# Antibody Fv substitutions against a DUF86 domain-containing protein

The target was a DUF86 domain-containing protein, possibly represented by just one of its domains. The site was mostly helical and rich in acidic side chains, interspersed with basic, polar and hydrophobic ones. All structures and outcomes here came from computational prediction, not laboratory measurement.

Target sequence: MYFVNREKIEEILTYMEKILDEYSKSSFQSFTDQLVLERLTHISIEAIIDVGNMMIDGFIMRDPGSYEDIIDILTDEKVLPEEEEEGYKQLISLRKMIVQHYTAVEHNTIREIWNLQIKTIQKFPERVRYYLNHELGPVSAFSNDNK

Starting Fv: VH: EVQLQQSGAELVKPGASVKLSCTASGFFVILIEIHWVKQRPEQGLEWIGRIFPGSGSTKYDPKFQGKATITADTSSNTAYLQLSSLTSEDTAVYYCARFGEAGYWGQGTTLTVSS VL: DIVLTQSQKFMSTSVGDRVSVTCKASQNVGSAVAWYQQKPGQSPKALIYSANNRYSGVPDRFTGSGSGTDFTLTISNVQSEDLAEYFCQQRYSSPLTFGGGTKLEIK

Co-folded model of the target and the binder:
């Protein structure tokens, strides 16, 4: 009935977990470290957006009106608990600054959001995996590994 | 200092509308969700809804759909709760709050609906 | 709607005691439960989020536990200033809902 590319979602979630591990290893003080912080943040945001869109499309959920609306859809469908909503939205809100205002990135703002929300952001992979296992089962019969 | 400052007490007549305000200091509302909660002594705490001012997205308890309208003005760092077609059932203390890992509550606004 | 039941409306205790306030959800809410303290004439004060995490500034004697449907707020070494009403809240799904409250009295 539904088509969900579980292998692609798992690839993204695994990479996101590597990114989250790398975040914990540095204070990001030098200019080079600040560029790393920007890239880690941008990739984490894209991972959440891409997995969210693949879930929305695969389970035929309602269409999002914004990147933040992806989070609202995932909480409405109980992929994510409501209490985590703000944390994902705060991270996503950094996308415009990092992508469009890249000469004026506020690295302290990025660090403050990560410090407040790291526990929430770290849960995203497990939330998605739990939902996939309970809606589709542990068998990957619906995955498409040629994509 | 971080706080949510609510507007003062309101005394209004049945059938009127009222707009309550909640102004943040020490953080920007564009980055958070602002929740509204109703408290009556016999009914306890009731969640009305919330707004994420960054996107304008709202959610409401179905009991308050049509009764409550939640808005925000990011330039004034303020969220609003508008209540329409007031009845005695709307007499309560109304709180704005931030949940999540940094939890704050406003001081509350007492609304009295009386003929 | 997810109903939260706090079966004891009133509890009485003494300074130095340990007391536990319970909260039962009508369905599985994972760990998405918060606890609040409300003293007479004041707004609620957040104590616990995600079942067992203390908010900044909350004394160590306040401990949250549980998952799924059964949750507990434990106050060890109760102090006279702990005279308050205690509420649980689920933050798992809309509409967010609160327990009916437990009034703690200190003799």
């Amino acid at each position: 009935m539904y088509f969900v590319n579980r292998e692609k979602i798992e690839e993204i979630l695994t990479y996101m977990e590597k990114i989250l591990d790398e975040y914990s290893k540095s204070s990001f003080q030098s200019f080079t470290d600040q560029l790393v912080l920007e890239r880690l943040t941008h990739i984490s945001i894209e991972a959440i957006i891409d997995v969210g869109n693949m879930m929305i499309d695969g389970f035929i959920m309602r269409d999002p009106g914004s990147y933040e609306d992806i989070i609202d859809i995932l909480t409405d469908e109980k992929v994510l608990p409501e209490e985590e909503e703000e944390g994902y939205k705060q991270l996503i809100s950094l996308r415009k600054m990092i992508v469009q205002h890249y000469t004026a990135v506020e690295h302290n703002t990025i660090r403050e959001i990560w410090n407040l929300q790291i526990k929430t952001i770290q849960k995203f992979p497990e939330r998605v995996r739990y939902y996939l296992n309970h809606e589709l089962g542990p068998v990957s019969a619906f995955s498409n590994d040629n994509k | 200092e971080v706080q949510l400052q609510q507007s003062g007490a309101e005394l209004v007549k049945p059938g009127a509308s009222v707009k309550l305000s909640c102004t943040a200091s020490g953080f920007f509302v564009i980055l958070i969700e602002i929740h509204w909660v109703k408290q009556r002594p016999e009914q306890g705490l009731e969640w009305i809804g919330r707004i994420f001012p960054g996107s304008g997205s709202t959610k409401y308890d179905p009991k308050f759909q049509g009764k409550a309208t939640i808005t925000a003005d990011t330039s004034s760092n303020t969220a609003y709760l508008q209540l329409s077609s007031l009845t005695s059932e709307d007499t309560a203390v109304y709180y704005c709050a931030r949940f999540g890992e940094a939890g704050y509550w406003g001081q509350g606004t007492t609304l009295t609906v009386s003929s | 709607d997810i109903v939260l039941t706090q079966s004891q409306k009133f509890m009485s205790t003494s300074v130095g005691d340990r007391v536990s306030v319970t909260c039962k959800a009508s369905q599985n809410v994972g760990s998405a439960v918060a606890w609040y303290q409300q003293k007479p004439g004041q707004s609620p004060k957040a104590l616990i989020y995600s079942a067992n995490n203390r908010y900044s500034g909350v004394p160590d004697r306040f401990t949250g536990s549980g998952s799924g449907t059964d949750f507990t707020l434990t106050i060890s070494n109760v102090q006279s200033e702990d005279l308050a009403e205690y509420f649980c809240q689920q933050r798992y799904s809309s509409p967010l809902t609160f327990g009916g409250g437990t009034k703690l009295e200190i003799k």

Binder residues are marked HC (heavy chain) or LC (light chain) and numbered sequentially along each chain; unmarked residues are the target's. Each round was built on, and compared with, the best design so far, the incumbent.

## The acidic patch and its surrounding loops

Round 1 combined HC p.Leu31Ala, p.Glu33Arg, p.Phe52Val and p.Arg98Lys. HC Leu31 had a backbone hydrogen bond to Gln90, and HC Phe52 lay against Glu68 and Lys89. HC Glu33 paired with Lys89 near the like-charged Asp72 and Glu85, while HC Arg98 paired with Glu86. The prediction was that binding fell sharply. The model could not place the variant reliably, so no single substitution could be blamed.

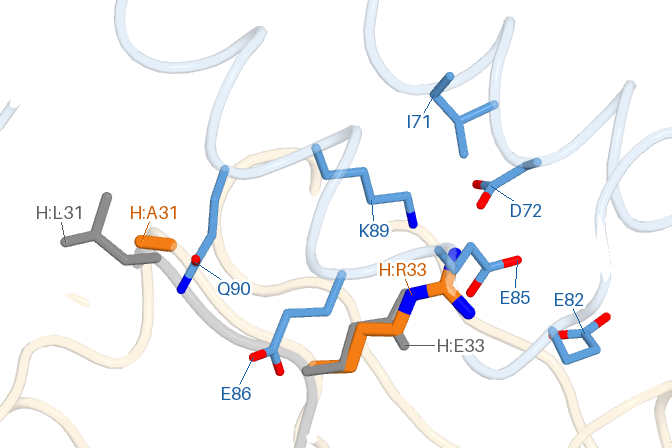
HC p.Glu33Arg and p.Leu31Ala are overlaid on the incumbent's pose near Glu85, Glu86, Lys89 and Gln90, with old side chains gray, new ones orange and target residues blue. Dashes in these pictures mark polar contacts in a single prediction; the text counts only contacts that most of the models share.

Round 2 introduced HC p.Ile32Thr and p.Phe52Pro with LC p.Ser50Ile and p.Tyr92Phe. The original residues contacted, respectively, Glu86; Glu68 and Lys89; Glu83; and the loop bearing Lys78 and Pro81. Grafting these onto the incumbent greatly loosened its predicted grip. No dependable pose emerged. Isoleucine could not supply the LC Ser50 hydroxyl, and proline may have distorted CDR-H2.

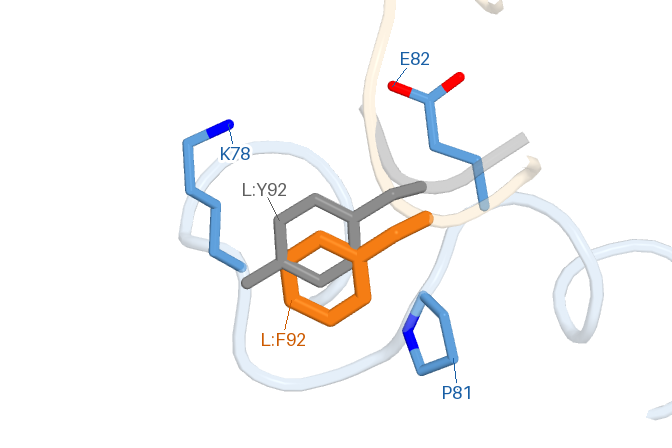
LC p.Tyr92Phe is shown with Lys78, Pro81 and Glu82.

Round 3 tested HC p.Ser55Phe and p.Arg98Gln with LC p.Leu96Val. HC Ser55 grazed Ser66 and Glu68, HC Arg98 formed a salt bridge with Glu86, and LC Leu96 rested on Glu82. The predicted effect was much weaker binding, with an uncertain pose. Neutral glutamine could not maintain the salt bridge, although charge alone had not sufficed in round 1.

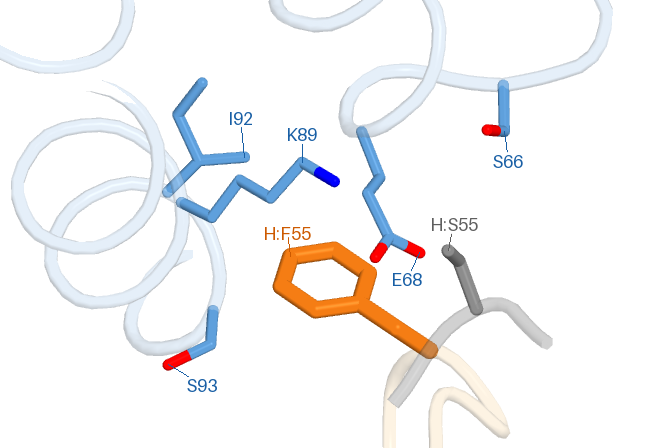
HC p.Ser55Phe is shown near Ser66, Glu68 and Lys89.

Round 4 paired HC p.Glu33Arg, again replacing the partner of Lys89, with LC p.Ala32Lys, p.Arg91Trp and p.Ser94His. LC Ala32 and LC Arg91 lay against Glu83, and LC Ser94 hydrogen-bonded to Glu82. On this prediction, the set made binding far weaker. The complex was not confidently modelled. Every replacement was larger, so crowding may have outweighed any attraction to the acids.

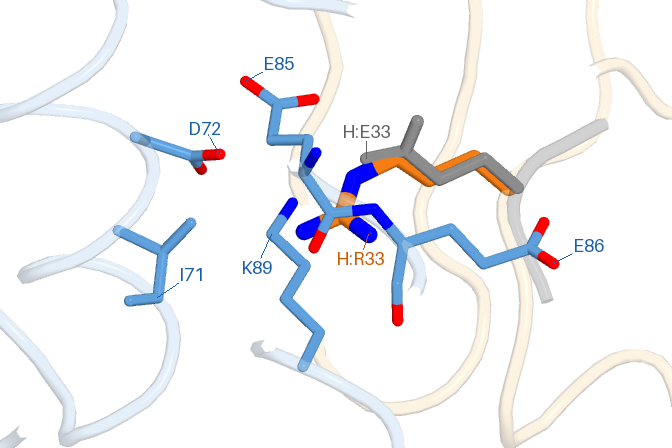
HC p.Glu33Arg is overlaid on the incumbent's pose among Asp72, Glu85, Glu86 and Lys89.

Round 5 made HC p.Lys59Leu with LC p.Ser50Val and p.Ser94Pro. HC Lys59 hydrogen-bonded to Thr75 and formed salt bridges with Asp76, Glu82 and Glu85; LC Ser50 and LC Ser94 hydrogen-bonded to Glu83 and Glu82, respectively. The computed call was a steep drop in binding, without a trustworthy pose. Nonpolar replacements would probably have left these carboxylates short of partners.

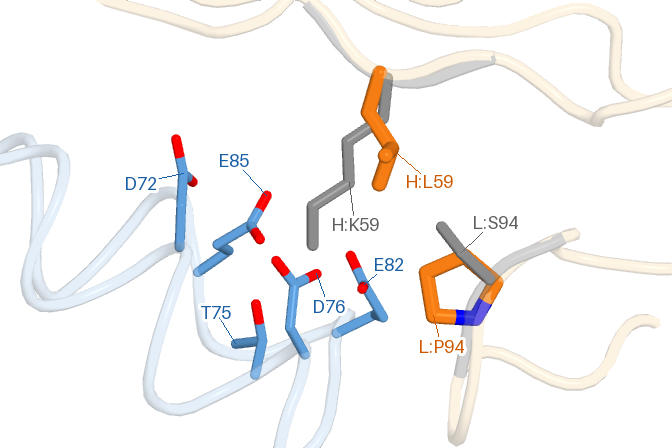
HC p.Lys59Leu and LC p.Ser94Pro are overlaid on the incumbent's pose near Thr75, Asp76, Glu82 and Glu85.

Round 6 combined HC p.Phe52Lys and p.Ser55Gly with LC p.Ser31Arg and p.Tyr92Val. HC Phe52 and LC Tyr92 provided aromatic contacts at Lys89 and Pro81, while HC Ser55 and LC Ser31 only brushed Glu68 and Glu83. Adding these substitutions severely loosened the modelled grip, and the binder's position became unclear. Repulsion between HC Lys52 and Lys89 was one possible cause.

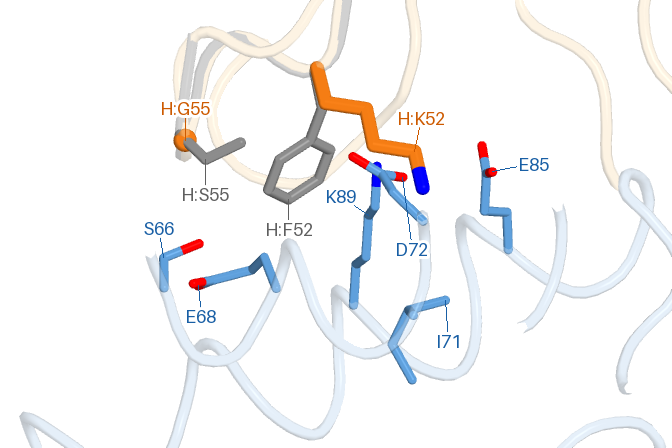
HC p.Phe52Lys and p.Ser55Gly are overlaid on the incumbent's pose near Glu68, Asp72 and Lys89.

Round 7 introduced HC p.Ile32Val and p.Lys59Tyr with LC p.Ser94Lys, at residues contacting Glu86, the acids around Thr75, and Glu82, respectively. The expected effect was much weaker binding. HC Val32 still met Glu86, but HC Tyr59 only skimmed Asp76. LC Lys94 took over the former HC Lys59 contacts with Thr75, Asp76, Glu82 and Glu85. These swapped contacts did not explain the loss.

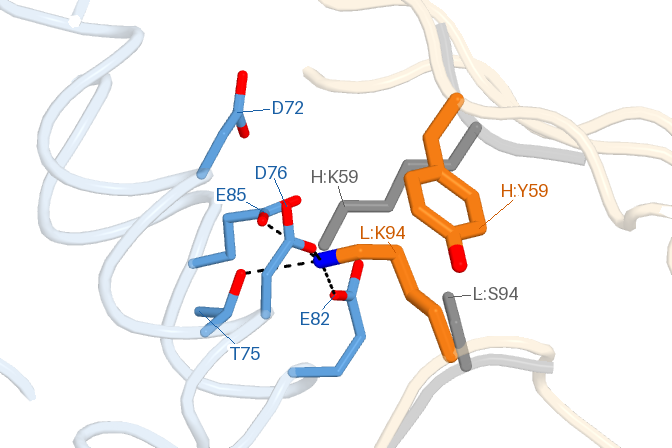
LC p.Ser94Lys and HC p.Lys59Tyr are shown with Thr75, Asp76, Glu82 and Glu85.

## CDR-H1, CDR-L2 and the surface around Glu83

Round 8 tested HC p.Phe28Leu and p.Val29Ala with LC p.Asn53Asp. Neither HC residue had a consistent target contact, and LC Asn53 just reached Lys119. On this prediction, the combination made binding stronger, and it became the incumbent. HC Leu28 packed against Ile113, LC Asp53 formed a salt bridge with Lys119, and HC Ala29 remained uninvolved. HC Phe27 also met Thr109, while Glu83 gained a backbone hydrogen bond from LC Ser50 and a salt bridge from LC Arg91. Hydrophobic and charge complementarity at the rim plausibly helped, although their contributions were not separated.

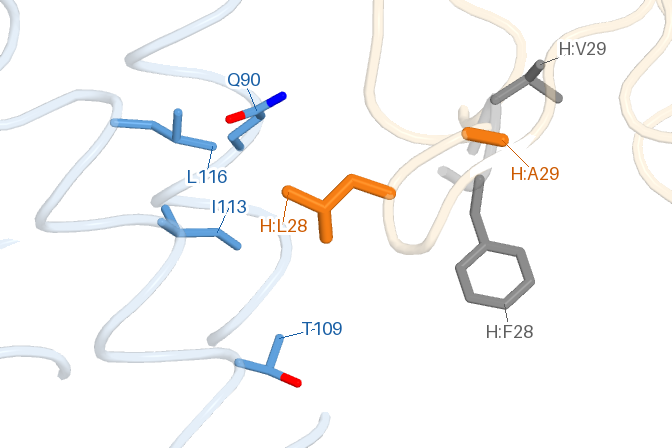
HC p.Phe28Leu and p.Val29Ala are shown with Thr109, Ile113 and Leu116.

Round 9 combined HC p.Glu33Tyr and p.Phe52Glu, both at contacts with Lys89, and LC p.Ala32Lys and p.Ser50Asn, both at contacts with Glu83. Predicted binding was far down, and no reliable arrangement was found. HC Glu52 might have paired with Lys89, but it also added negative charge near an acidic surface.

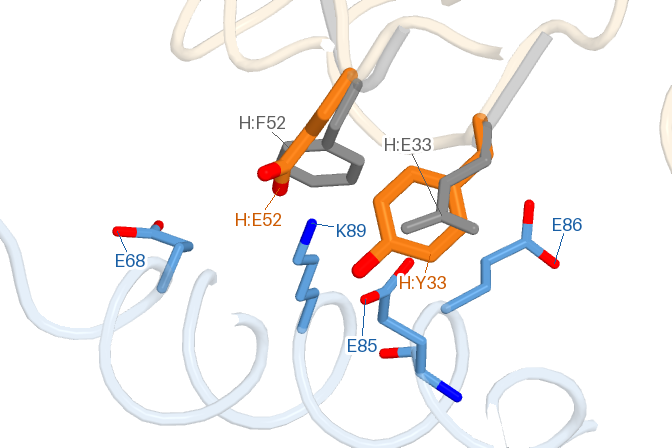
HC p.Glu33Tyr and p.Phe52Glu are overlaid on the incumbent's pose near Glu68, Glu85, Glu86 and Lys89.

Round 10 made LC p.Ala32His, p.Ser50His, p.Arg91Tyr and p.Leu96Tyr. The first three original residues surrounded Glu83, and the fourth lay against Glu82. Grafting the set onto the incumbent greatly weakened its computed hold, leaving the pose unresolved. So many rings may have obstructed the close approach needed for backbone hydrogen bonds between CDR-L3 and these glutamates.

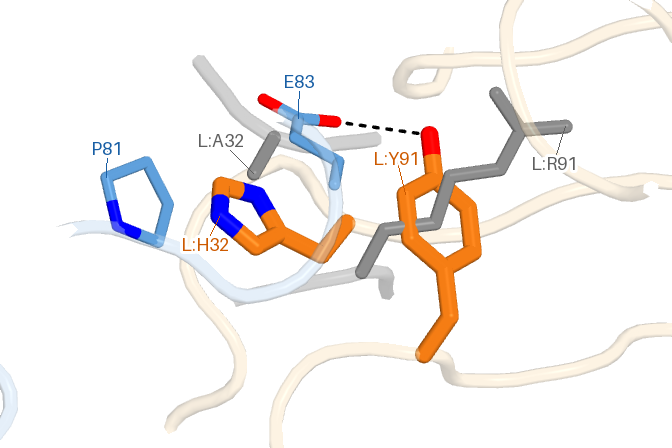
LC p.Arg91Tyr and p.Ala32His are shown with Pro81 and Glu83.

Round 11 introduced HC p.Ile32Tyr and p.Lys59His with LC p.Asp53Tyr. HC Ile32 touched Glu86, HC Lys59 engaged Asp76, Glu82 and Glu85, and LC Asp53 paired with Lys119. The modelled effect was far weaker binding, with no convincing pose. Tyrosine and a largely uncharged histidine would probably have forfeited the salt bridges.

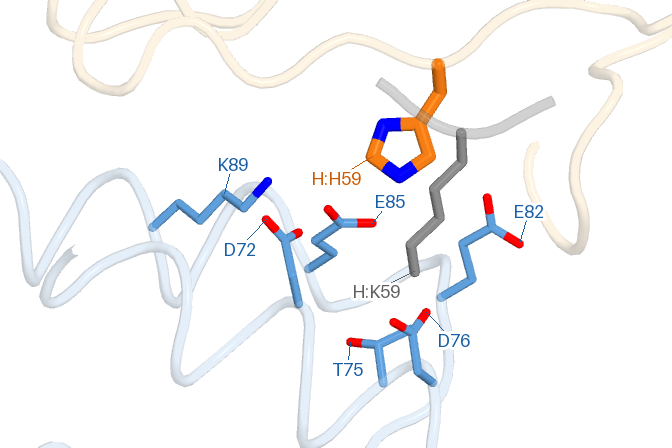
HC p.Lys59His is shown among Thr75, Asp76, Glu82 and Glu85.

## The Lys89 surface and the loop before Glu82

Round 12 tested HC p.Phe27Leu and p.Phe52Gly with LC p.Leu96Asn. HC Phe27 covered Thr109 and Glu112, HC Phe52 covered Lys89, and LC Leu96 abutted Glu82. On this prediction, binding was about the same, and the incumbent stayed. HC Leu27 retained only Glu112. HC Gly52 scarcely reached Lys89, but HC Pro53 now packed there, while LC Asn96 and the LC Ser94 backbone hydrogen-bonded to Glu82. These gains may have offset the losses, which included the HC Ile32 contact with Glu86 and the HC Glu33 salt bridge. The HC Phe52 ring thus appeared dispensable in this setting.

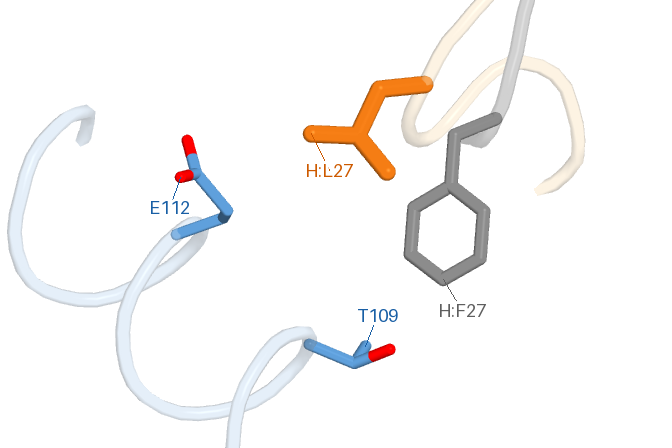
HC p.Phe27Leu is shown with Thr109 and Glu112.

Round 13 combined HC p.Glu33Lys and p.Lys59Arg with LC p.Tyr92Arg. HC Glu33 paired with Lys89, HC Lys59 with the nearby acids, and LC Tyr92 lay on Lys78 and Pro81. The model's call was a large fall in binding. Yet HC Lys33 formed salt bridges with Glu82 and Glu85, HC Arg59 retained its predecessor's, and LC Arg92 added hydrogen bonds to the backbone of Lys78 and Leu80. The contacts did not account for the result; the cost of burying clustered positive charges may have contributed.

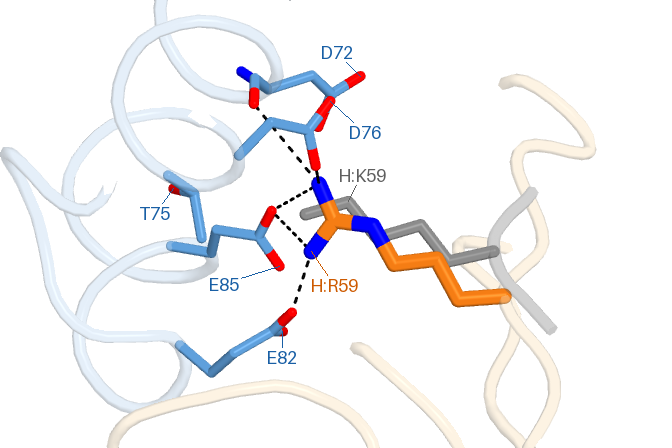
HC p.Lys59Arg is shown with Asp72, Thr75, Asp76, Glu82 and Glu85.

Round 14 made HC p.Leu31Gly and p.Ile32Arg with LC p.Ser50Gly and p.Tyr92Phe. The original residues contacted, respectively, Gln90 and Ser93; Glu86; Glu83; and Lys78, Pro81 and Glu82. These changes greatly loosened the incumbent's predicted grip. LC Phe92 preserved its contacts, but both new HC residues made only glancing ones, and LC Gly50 kept just its backbone bond. Other HC contacts with Lys89, Thr109 and Thr120 disappeared, suggesting that the heavy chain sat less snugly.

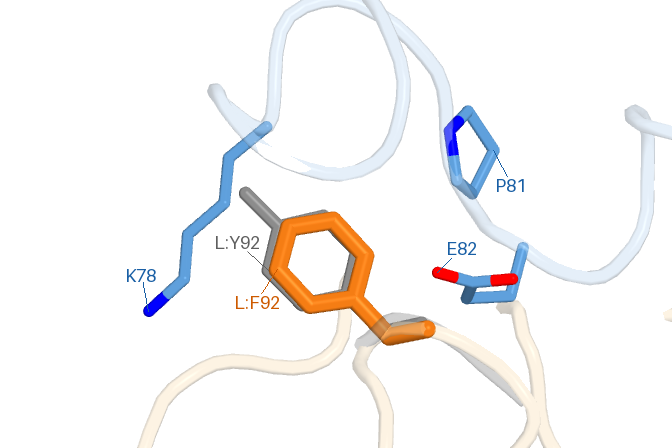
LC p.Tyr92Phe is shown beside Lys78, Pro81 and Glu82.

## The CDR3 loops and the helix bearing Leu116

Round 15 introduced HC p.Ile32Met, p.Glu33Thr and p.Glu101Ile with LC p.Arg91Leu. HC Ile32 touched Glu86, HC Glu33 paired with Lys89 close to Asp72 and Glu85, and HC Glu101 hydrogen-bonded to Thr120. LC Arg91 had a salt bridge with Glu83 and backbone bonds to Glu82 and Glu83. The predicted effect was stronger binding, and this variant became the incumbent.

HC Thr33 made a backbone hydrogen bond to Glu86, HC Ile101 packed against Leu116, and HC Met32 only brushed Glu86. LC Leu91 kept the backbone bonds and the packing against Glu83. Relief of acid–acid repulsion and new hydrophobic contact may together have outweighed the lost salt bridges, including that between HC Lys59 and Glu85.

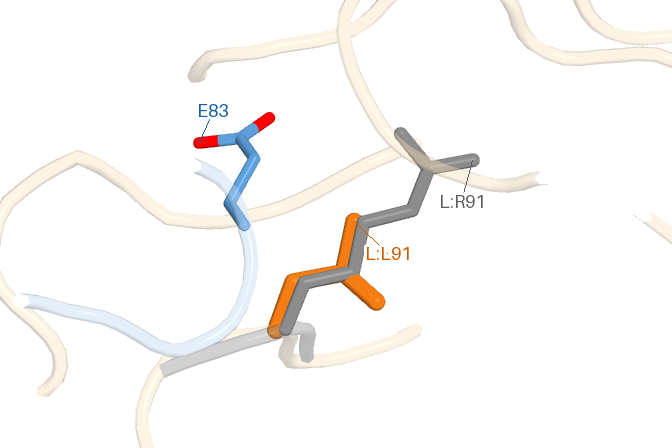
LC p.Arg91Leu is shown with Glu83.

Round 16 tested HC p.Leu28Val and p.Ser55Pro with LC p.Ser94Gly. HC Leu28 lay against Ile113, HC Ser55 grazed Glu68, and LC Ser94 hydrogen-bonded to Glu82. On this prediction, the set made binding weaker. The shorter HC Val28 lost Ile113, LC Gly94 lost the hydrogen bond, and HC contacts with Thr109 and Ser93 lapsed. HC Pro55 packed against Glu68, and HC Lys59 replaced HC Ser57 at Asp72, apparently without compensating.

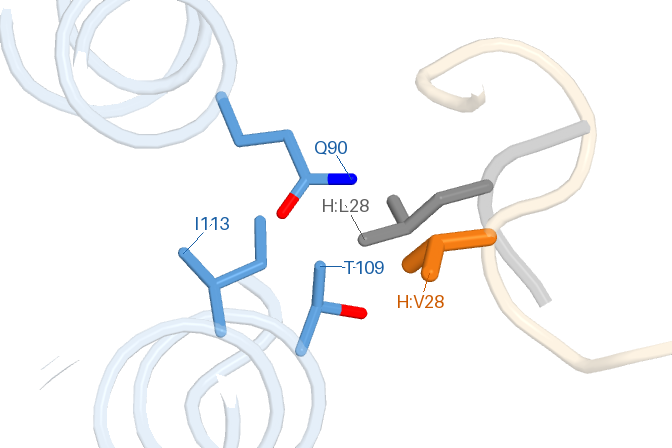
HC p.Leu28Val is shown with Gln90, Thr109 and Ile113.

Round 17 combined HC p.Phe52Leu and p.Ile101Leu with LC p.Ser94Ala and p.Leu96Arg. The HC residues covered Lys89 and Leu116, respectively, and both LC residues contacted Glu82. The computed call was a sharp decline in binding, with no secure pose. The missing serine hydroxyl or a long arginine crowded beside Glu82 could have been responsible.

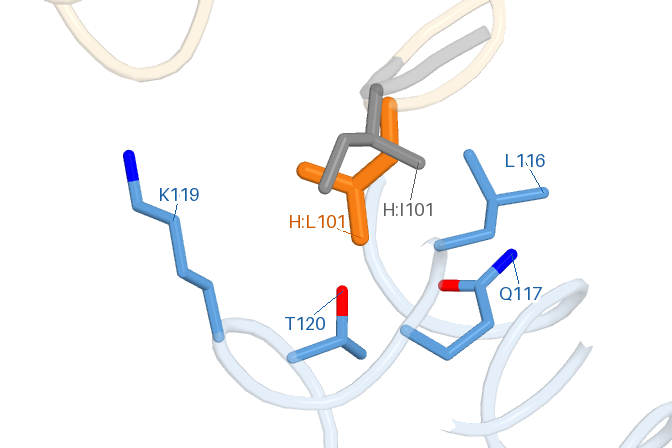
HC p.Ile101Leu is overlaid on the incumbent's pose near Leu116, Gln117, Lys119 and Thr120.

## The complete interface

The best design came from round 15. It carried HC p.Phe28Leu, p.Val29Ala, p.Ile32Met, p.Glu33Thr and p.Glu101Ile with LC p.Asn53Asp and p.Arg91Leu. Its interface was confidently modelled, and its predicted binding was far better than the starting Fv's.

Final Fv: VH: EVQLQQSGAELVKPGASVKLSCTASGFLAILMTIHWVKQRPEQGLEWIGRIFPGSGSTKYDPKFQGKATITADTSSNTAYLQLSSLTSEDTAVYYCARFGIAGYWGQGTTLTVSS VL: DIVLTQSQKFMSTSVGDRVSVTCKASQNVGSAVAWYQQKPGQSPKALIYSANDRYSGVPDRFTGSGSGTDFTLTISNVQSEDLAEYFCQQLYSSPLTFGGGTKLEIK

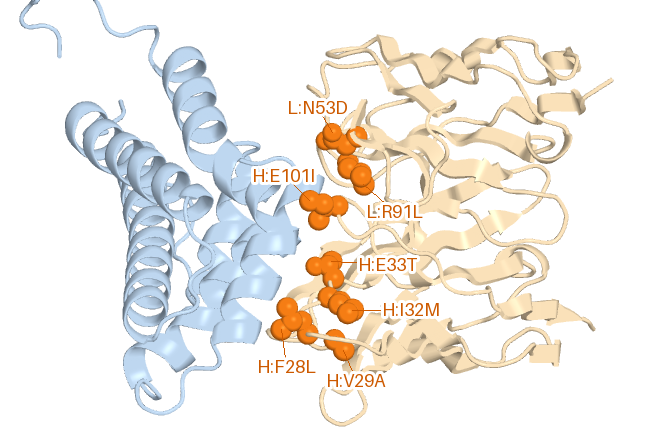
The final complex is shown with the target pale blue, the binder pale orange and side chains that differ from the start as orange spheres.

Because substitutions were always grouped, the preferences at individual positions remained inferences. At the acidic core, the predictions favored keeping the existing basic residues: HC Arg50 at Asp72 and Glu85, HC Lys59 at Asp76 and Glu82, and HC Arg98 at Glu86. They favored small hydroxyl-bearing residues at LC Ser50 and LC Ser94, facing Glu83 and Glu82, and a small neutral residue at HC Thr33. LC Leu91 and LC Tyr92 held the same glutamate pair through their backbones, with the tyrosine ring covering Lys78 and Pro81.

At the rim, the predictions favored aliphatic side chains long enough to reach Ile113 and Leu116, supplied by HC Leu28 and HC Ile101, and an acid, LC Asp53, opposite Lys119. HC Leu31 added contact with Gln90 and Ser93. The predictions disfavored combinations that crowded Glu82 and Glu83 with rings, removed the serine hydroxyls or replaced HC Lys59. Despite the site's acidity, no variant that introduced an extra lysine or arginine improved predicted binding.